# Mutating a minibinder against a DUF2795 domain-containing protein

The binder covered a largely helical surface of a DUF2795 domain-containing protein from Saccharopolyspora. On this surface, leucines lay among arginines and acidic side chains, with neighboring loops adding further polar groups.

Target sequence: MSGPPRGELLRLLSGVDYPATKQQIHEKLVAQGAPPACLAALEDLPEGTYVEPDTALQAIPYQSG

Starting binder, 91 residues: VRRQFLRRVRRLERRLARFLGGAEAREKTRRILLALVKGGSSAATKLLKKILEEEAPDISEEDRNEAFEALLDILVFYRRHRREATAIILA

A model of the two together, with the target as the first chain:
Amino acid sequence: MSGPPRGELLRLLSGVDYPATKQQIHEKLVAQGAPPACLAALEDLPEGTYVEPDTALQAIPYQSG
Amino acid sequence: VRRQFLRRVRRLERRLARFLGGAEAREKTRRILLALVKGGSSAATKLLKKILEEEAPDISEEDRNEAFEALLDILVFYRRHRREATAIILA
């Protein structure tokens, strides 16, 4: 049982001002007090600039299944 | 596409109706969909966040997450079928 609920992550990502880089997203989630599990998931986000929260969320490699 | 999109919309409506009542949930959901068309996923997610904070501040974390998951399903479907879903929203 690992990984944060995707709804929680989407909620936290909604607080980010897009467009945003991976580092900017990370800084914002830290400022919002994101749980360690959410920050750990964000570590796997590919480097780049993201323009919407749902595409950023979907870019995180997530174990399916 | 229309049936699949509306199914996802109704799921969000049902999550909101638990706290707002049916008519209010339908109205709020419509506003979220209009925000999606006008301002993208960022506008839609910010509006859902605002609605829950103002109208249902005491909801459980699990219920809040479920509402956002319902919205995520709408956003993902919308991105894949933007033209058709936009037409449904604006109709």
């Amino acid at each position: 049982m690992s990984g944060p609920p995707r709804g929680e992550l989407l909620r936290l990502l909604s607080g980010v001002d897009y467009p945003a880089t991976k580092q900017q997203i990370h800084e914002k989630l830290v400022a919002q007090g994101a749980p360690p599990a959410c920050l750990a998931a964000l570590e796997d986000l590919p480097e780049g600039t993201y323009v919407e929260p749902d595409t950023a969320l979907q870019a995180i490699p997530y174990q399916s299944g | 596409v229309r049936r699949q999109f509306l199914r996802r919309v109704r799921r969000l409506e049902r999550r909101l109706a638990r706290f707002l009542g049916g008519a209010e949930a339908r109205e709020k959901t419509r506003r979220i969909l209009l925000a999606l068309v006008k301002g993208g996923s960022s506008a839609a997610t910010k509006l859902l966040k605002k609605i829950l904070e103002e109208e249902a501040p005491d909801i459980s974390e699990e219920d809040r997450n479920e509402a956002f998951e319902a919205l995520l399903d709408i956003l993902v479907f919308y991105r894949r079928h933007r033209r058709e879903a936009t037409a449904i929203i604006l109709a």

All structures and effects described here were computed, and none was measured.

The binder met the target with helices 3 and 4. Its T45, F68 and L72 gathered around target L10, while its S41 and R79 engaged the acidic patch formed by target E52 and D54. Each mutant of the binder was compared with the reference, the best design up to that point.

## R64A+L72F

R64A+L72F was predicted to bind better and became the reference. Both positions lay in helix 4. Alanine removed a positive charge that had sat close to target R11, while phenylalanine kept the leucine's contacts with target R6, L10, D54 and L57 and also reached Q58. Elsewhere, binder K46 gained a salt bridge to target D17. Less repulsion and fuller packing may both have contributed.

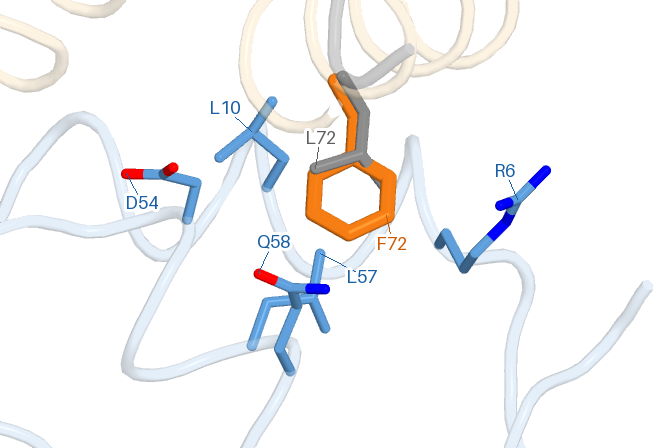
L72F is shown with the old side chain in gray, the new one in orange, and target R6, L10, D54, L57 and Q58 in blue. These views use one predicted model apiece and draw its polar contacts as dashes; the text goes by what most predictions agree on, which may be fewer bonds.

## F72W+L75R

Predicted binding was much weaker with F72W+L75R. Tryptophan lost the contact with target Q58, and arginine exchanged packing against target D54 for a hydrogen bond to Q58. Binder S41 also lost its side-chain hydrogen bond to target E52, suggesting that the larger residues disturbed the fit.

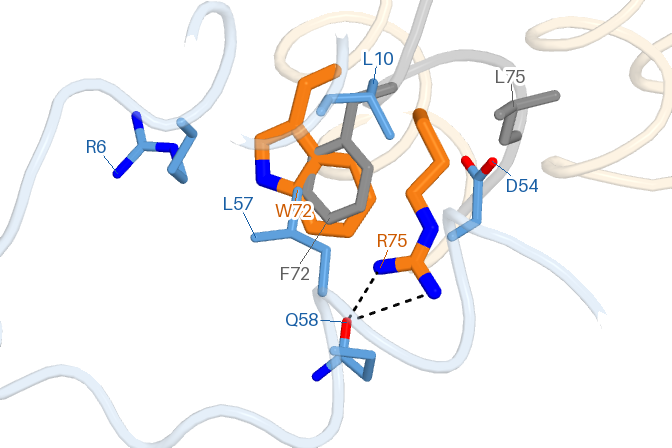
F72W+L75R is shown with target R6, L10, D54, L57 and Q58.

## K46M+E69F

K46M+E69F was predicted to be deleterious. Methionine in helix 3 gave up the salt bridge to target D17, and phenylalanine in helix 4 rested against target R6, where glutamate had paired with its charge. Nonpolar contact apparently could not replace these complementary charges.

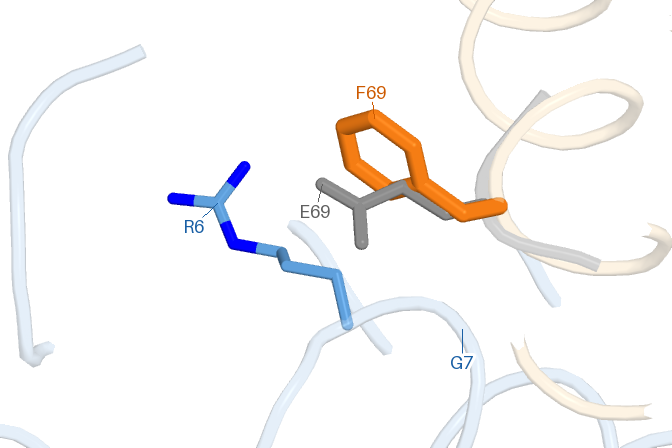
E69F appears beside target R6 and G7.

## G40S+S41R+T45G+E69H

The mutant G40S+S41R+T45G+E69H was predicted to bind worse. Arginine formed a salt bridge to target D54 but sacrificed the serine's side-chain hydrogen bonds. Glycine removed the threonine's packing against target L10, S14 and P53, and may have loosened helix 3. Histidine lost the salt bridge to target R6, while loop position 40 stayed peripheral.

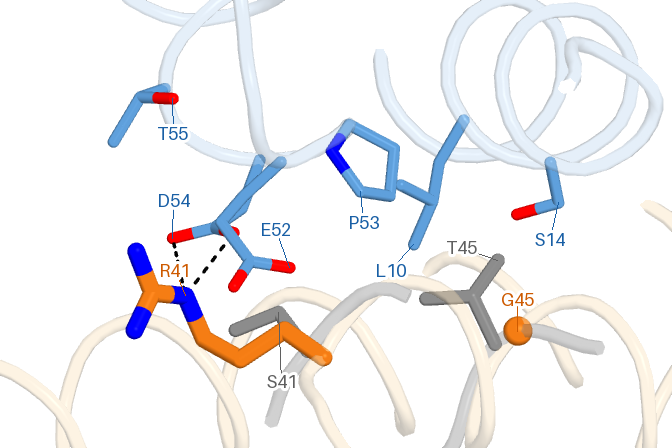
S41R+T45G is drawn with target L10, S14 and E52 through T55.

## V76L+R79Y

V76L+R79Y was predicted to destabilize the complex. Leucine made fuller contact with target Q58, but tyrosine offered only a hydrogen bond to target E52 in place of the arginine's salt bridges to E52 and D54. Losing a positive charge at this acidic patch probably outweighed the added packing.

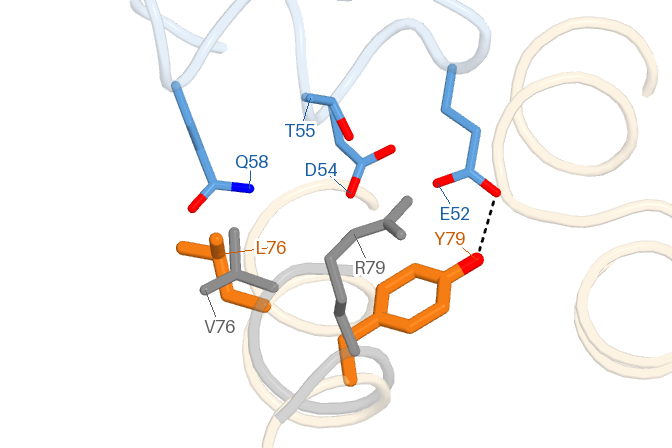
V76L+R79Y is shown with target E52, D54, T55 and Q58.

## K49L+N65V

With K49L+N65V, predicted binding was stronger, and this mutant became the reference. Leucine retained the lysine's contact with target S14, though not G15. Valine gave up a hydrogen bond to target R11 but lay against P5 and G7 as well as E8. A compact nonpolar group may suit the backbone exposed at a glycine, although neither mutation was tested alone.

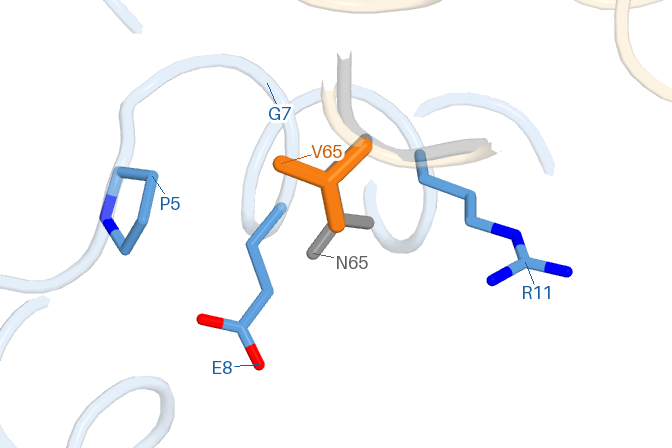
N65V appears with target P5, G7, E8 and R11.

## T45V+L49K+A64R+F68Y

T45V+L49K+A64R+F68Y was predicted to be very harmful. Arginine again placed a positive charge beside target R11, valine lost contact with target P53, and lysine only grazed target S14. Binder K46 also lost its hydrogen bonds to the target backbone. Tyrosine kept the phenylalanine's partners, although burying its hydroxyl could have carried a cost.

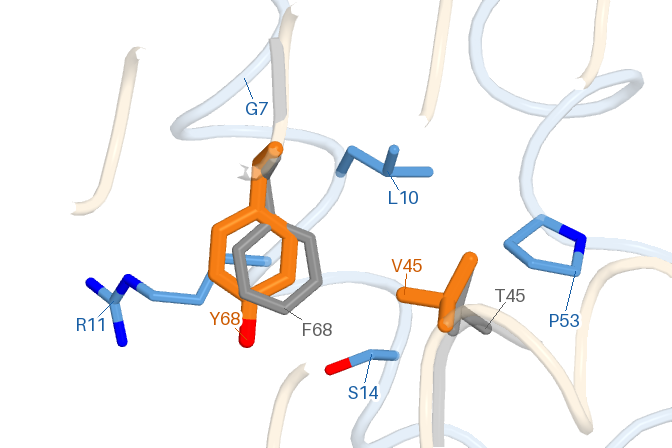
T45V+F68Y is drawn with target G7, L10, R11, S14 and P53.

## L49K+V65D

L49K+V65D was predicted to bind far worse. Lysine restored its earlier contacts with target S14 and G15. Aspartate gained a salt bridge to target R11, but lost P5 and brought a negative charge close to E8. That repulsion, together with the cost of stripping water from a carboxylate, plausibly exceeded the gain.

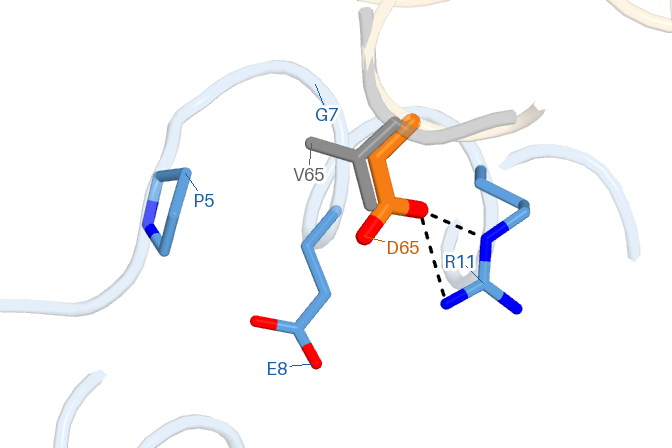
V65D is shown beside target P5, G7, E8 and R11.

## E69D+R80A

The predicted effect of E69D+R80A was neutral, and the reference was retained. Glutamate had hydrogen-bonded to the backbone of target R6 and G7, which the shorter aspartate scarcely reached. Position 80 had no lasting target contact in either form. The backbone bonds therefore seemed dispensable, unless R80A offset their loss.

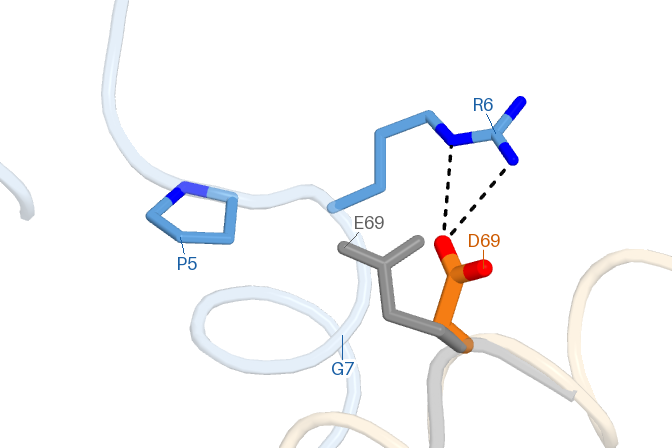
E69D appears with target P5, R6 and G7.

## S41K+F68Y

S41K+F68Y was predicted to be strongly deleterious. Serine had hydrogen-bonded to target E52 and D54, and phenylalanine had covered target G7, L10 and R11. The mutant could not be placed reliably on the target, leaving its contacts unknown. Lysine may have been too long despite its complementary charge, or the tyrosine hydroxyl poorly accommodated.

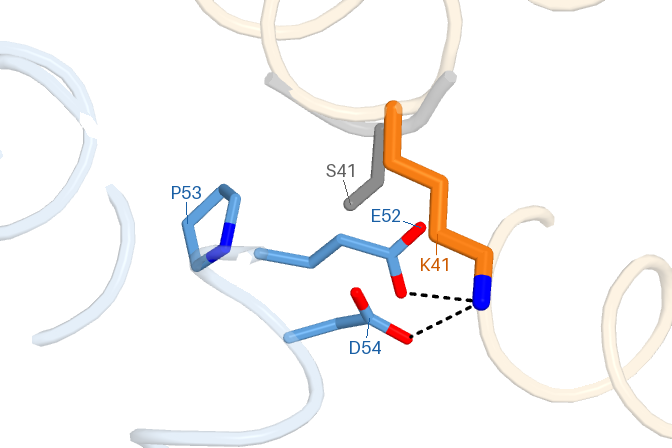
S41K is drawn with target E52, P53 and D54.

## Q4R+F19H+T29V+R80A

Q4R+F19H+T29V+R80A was predicted to be beneficial and was carried forward as the reference. Positions 4 and 19 lay in helix 1, position 29 in helix 2 and position 80 in helix 4. None touched the target consistently before or after, so contacts did not explain the gain. An effect on the binder's own fold was possible.

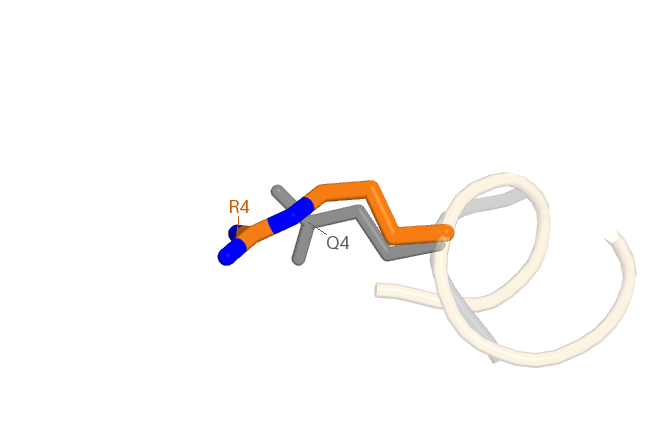
Q4R is shown with no target residue near enough to draw.

## K46L+R79N

Predicted binding became far weaker with K46L+R79N. Lysine had paired with target D17 and hydrogen-bonded to the backbone of S14 and V16, while arginine had bridged target E52 and D54. No dependable binding arrangement emerged, perhaps because the uncharged replacements left both acidic regions without their positive partners.

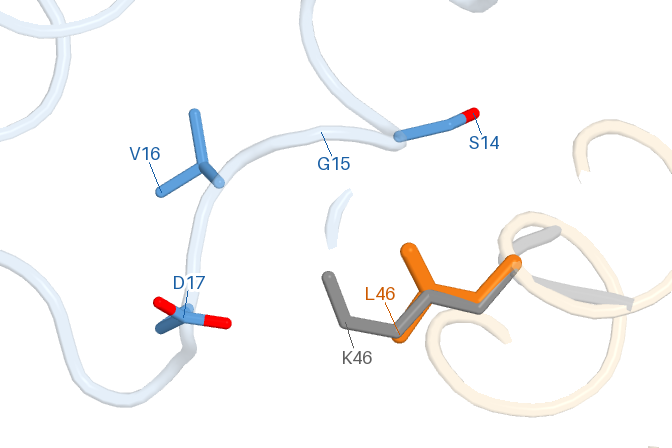
K46L is overlaid on the earlier design's pose, beside target S14 through D17.

## K46T+F72L

K46T+F72L was predicted to be harmful. Threonine preserved a hydrogen bond to the backbone of target S14 but lost V16 and D17. Leucine still met target R6, L10 and L57 but no longer D54 or Q58. Both smaller side chains appeared to do only part of their predecessors' work.

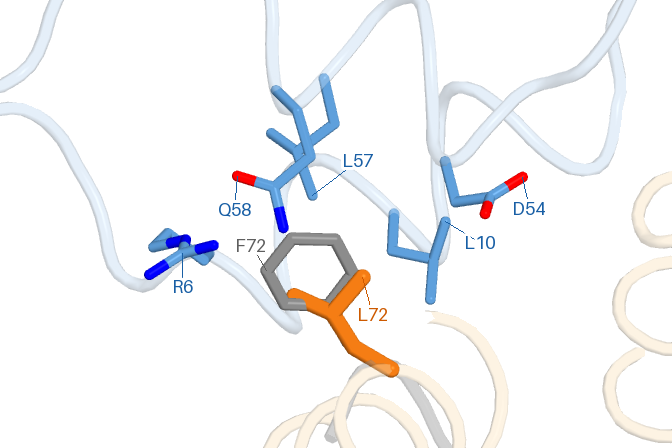
F72L appears with target R6, L10, D54, L57 and Q58.

## K46A+F68S+F72K+L75F

K46A+F68S+F72K+L75F was predicted to destabilize the complex severely. It removed the partner of target D17, replaced the aromatic rings over target L10 with polar groups, and enlarged the residue against target D54. The new geometry was uncertain, but loss of the hydrophobic center was a likely contributor.

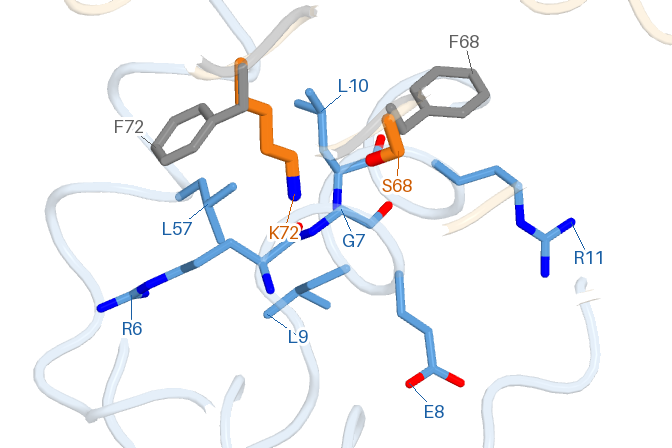
F68S+F72K is superimposed on the earlier design's pose, with target R6 through R11 and L57.

## K46Y+V76H

The mutant K46Y+V76H was predicted to bind much worse. Its position on the target was unresolved. Valine had only brushed target Q58, so loss of the lysine's bonds around target D17 seemed the likelier cause, although histidine could also have interfered.

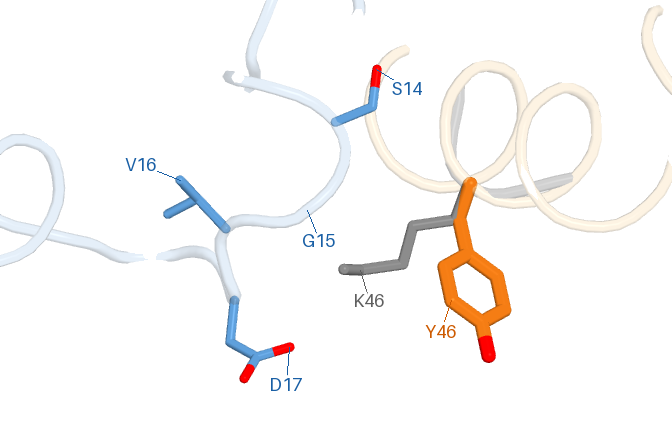
K46Y is laid onto the earlier design's pose, near target S14 through D17.

## A17S+I74V

A17S+I74V was predicted to be harmless but offered no clear gain, and the reference stood. These modest changes in helices 1 and 4 neither made nor broke a persistent target contact, consistent with that outcome.

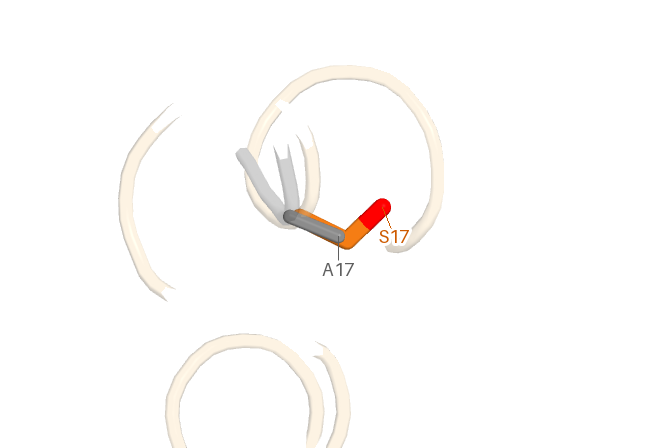
A17S is shown with no target residue within drawing range.

## S42F+L75R

S42F+L75R was predicted to be highly deleterious. Serine had sat at the fringe of target Y18, E52 and P53, where a phenyl ring might not fit, and leucine had rested against target D54. No reliable placement was obtained. Both mutants containing L75R fared badly despite the nearby negative charge, but neither isolated it.

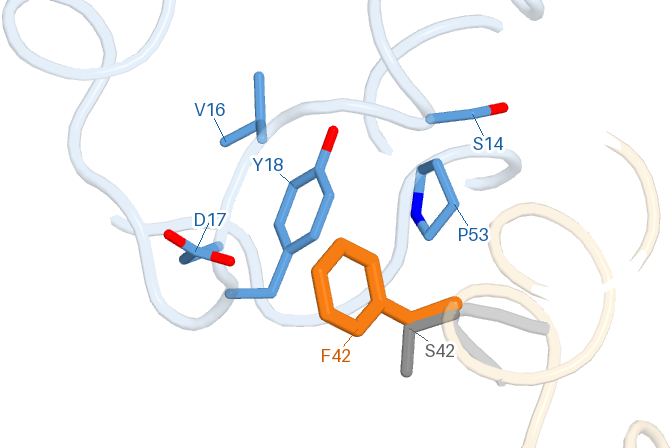
S42F is overlaid on the earlier design's pose, with target S14, V16, D17, Y18 and P53.

## L49D+R79I

For L49D+R79I, predicted binding was much weaker. Aspartate traded packing against target S14 for a salt bridge to R11, while isoleucine abandoned the bridges to target E52 and D54. Binder K46 also lost its pairing with target D17. The new ion pair apparently could not compensate.

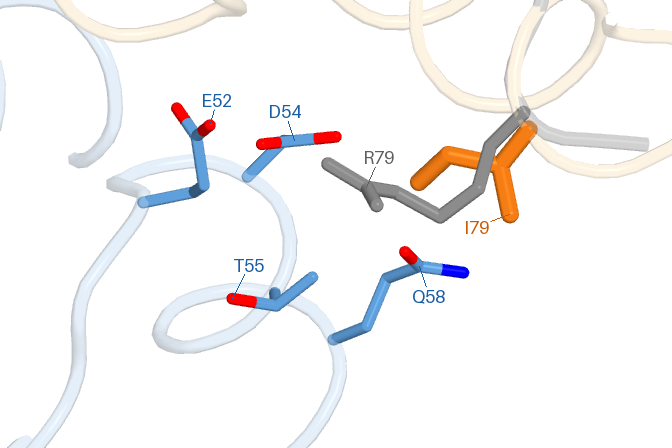
R79I is drawn with target E52, D54, T55 and Q58.

## Q4R+F19H+T29V+K49L+R64A+N65V+L72F+R80A

The best design combined R64A+L72F, K49L+N65V and Q4R+F19H+T29V+R80A. It was predicted to bind far better than the starting design, and its interface was modelled with confidence.

Final binder: VRRRFLRRVRRLERRLARHLGGAEAREKVRRILLALVKGGSSAATKLLLKILEEEAPDISEEDAVEAFEALFDILVFYRAHRREATAIILA

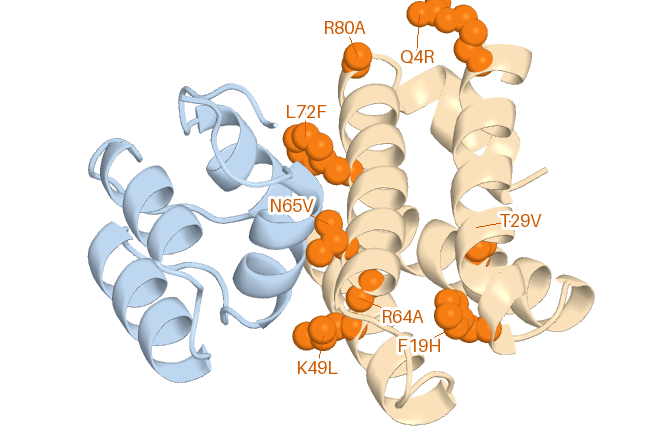
The final complex is shown with the target in pale blue, the binder in pale orange, and side chains that differ from the start as orange spheres.

## What the target wanted from a binder

The predictions favored a hydrophobic center flanked by well-placed positive charges, although mutations always came in groups and individual roles remained inferences. Binder F68 and F72 covered target L10, supported by binder T45. On one flank, binder K46 engaged target D17 and the adjacent backbone, and every mutant that replaced it fared worse. On the other, binder R79 and the small, hydrogen-bonding S41 met target E52 and D54.

Around these positions, the predictions favored uncharged binder residues: leucine at 49 and 75, alanine at 64 and valine at 65. Either acidic residue was tolerated at 69. They disfavored mutants that placed like charges beside target R11 or E8, added bulk at binder positions 41 or 42, or replaced the central phenylalanines. New salt bridges did not rescue predicted binding in mutants that gave up established contacts.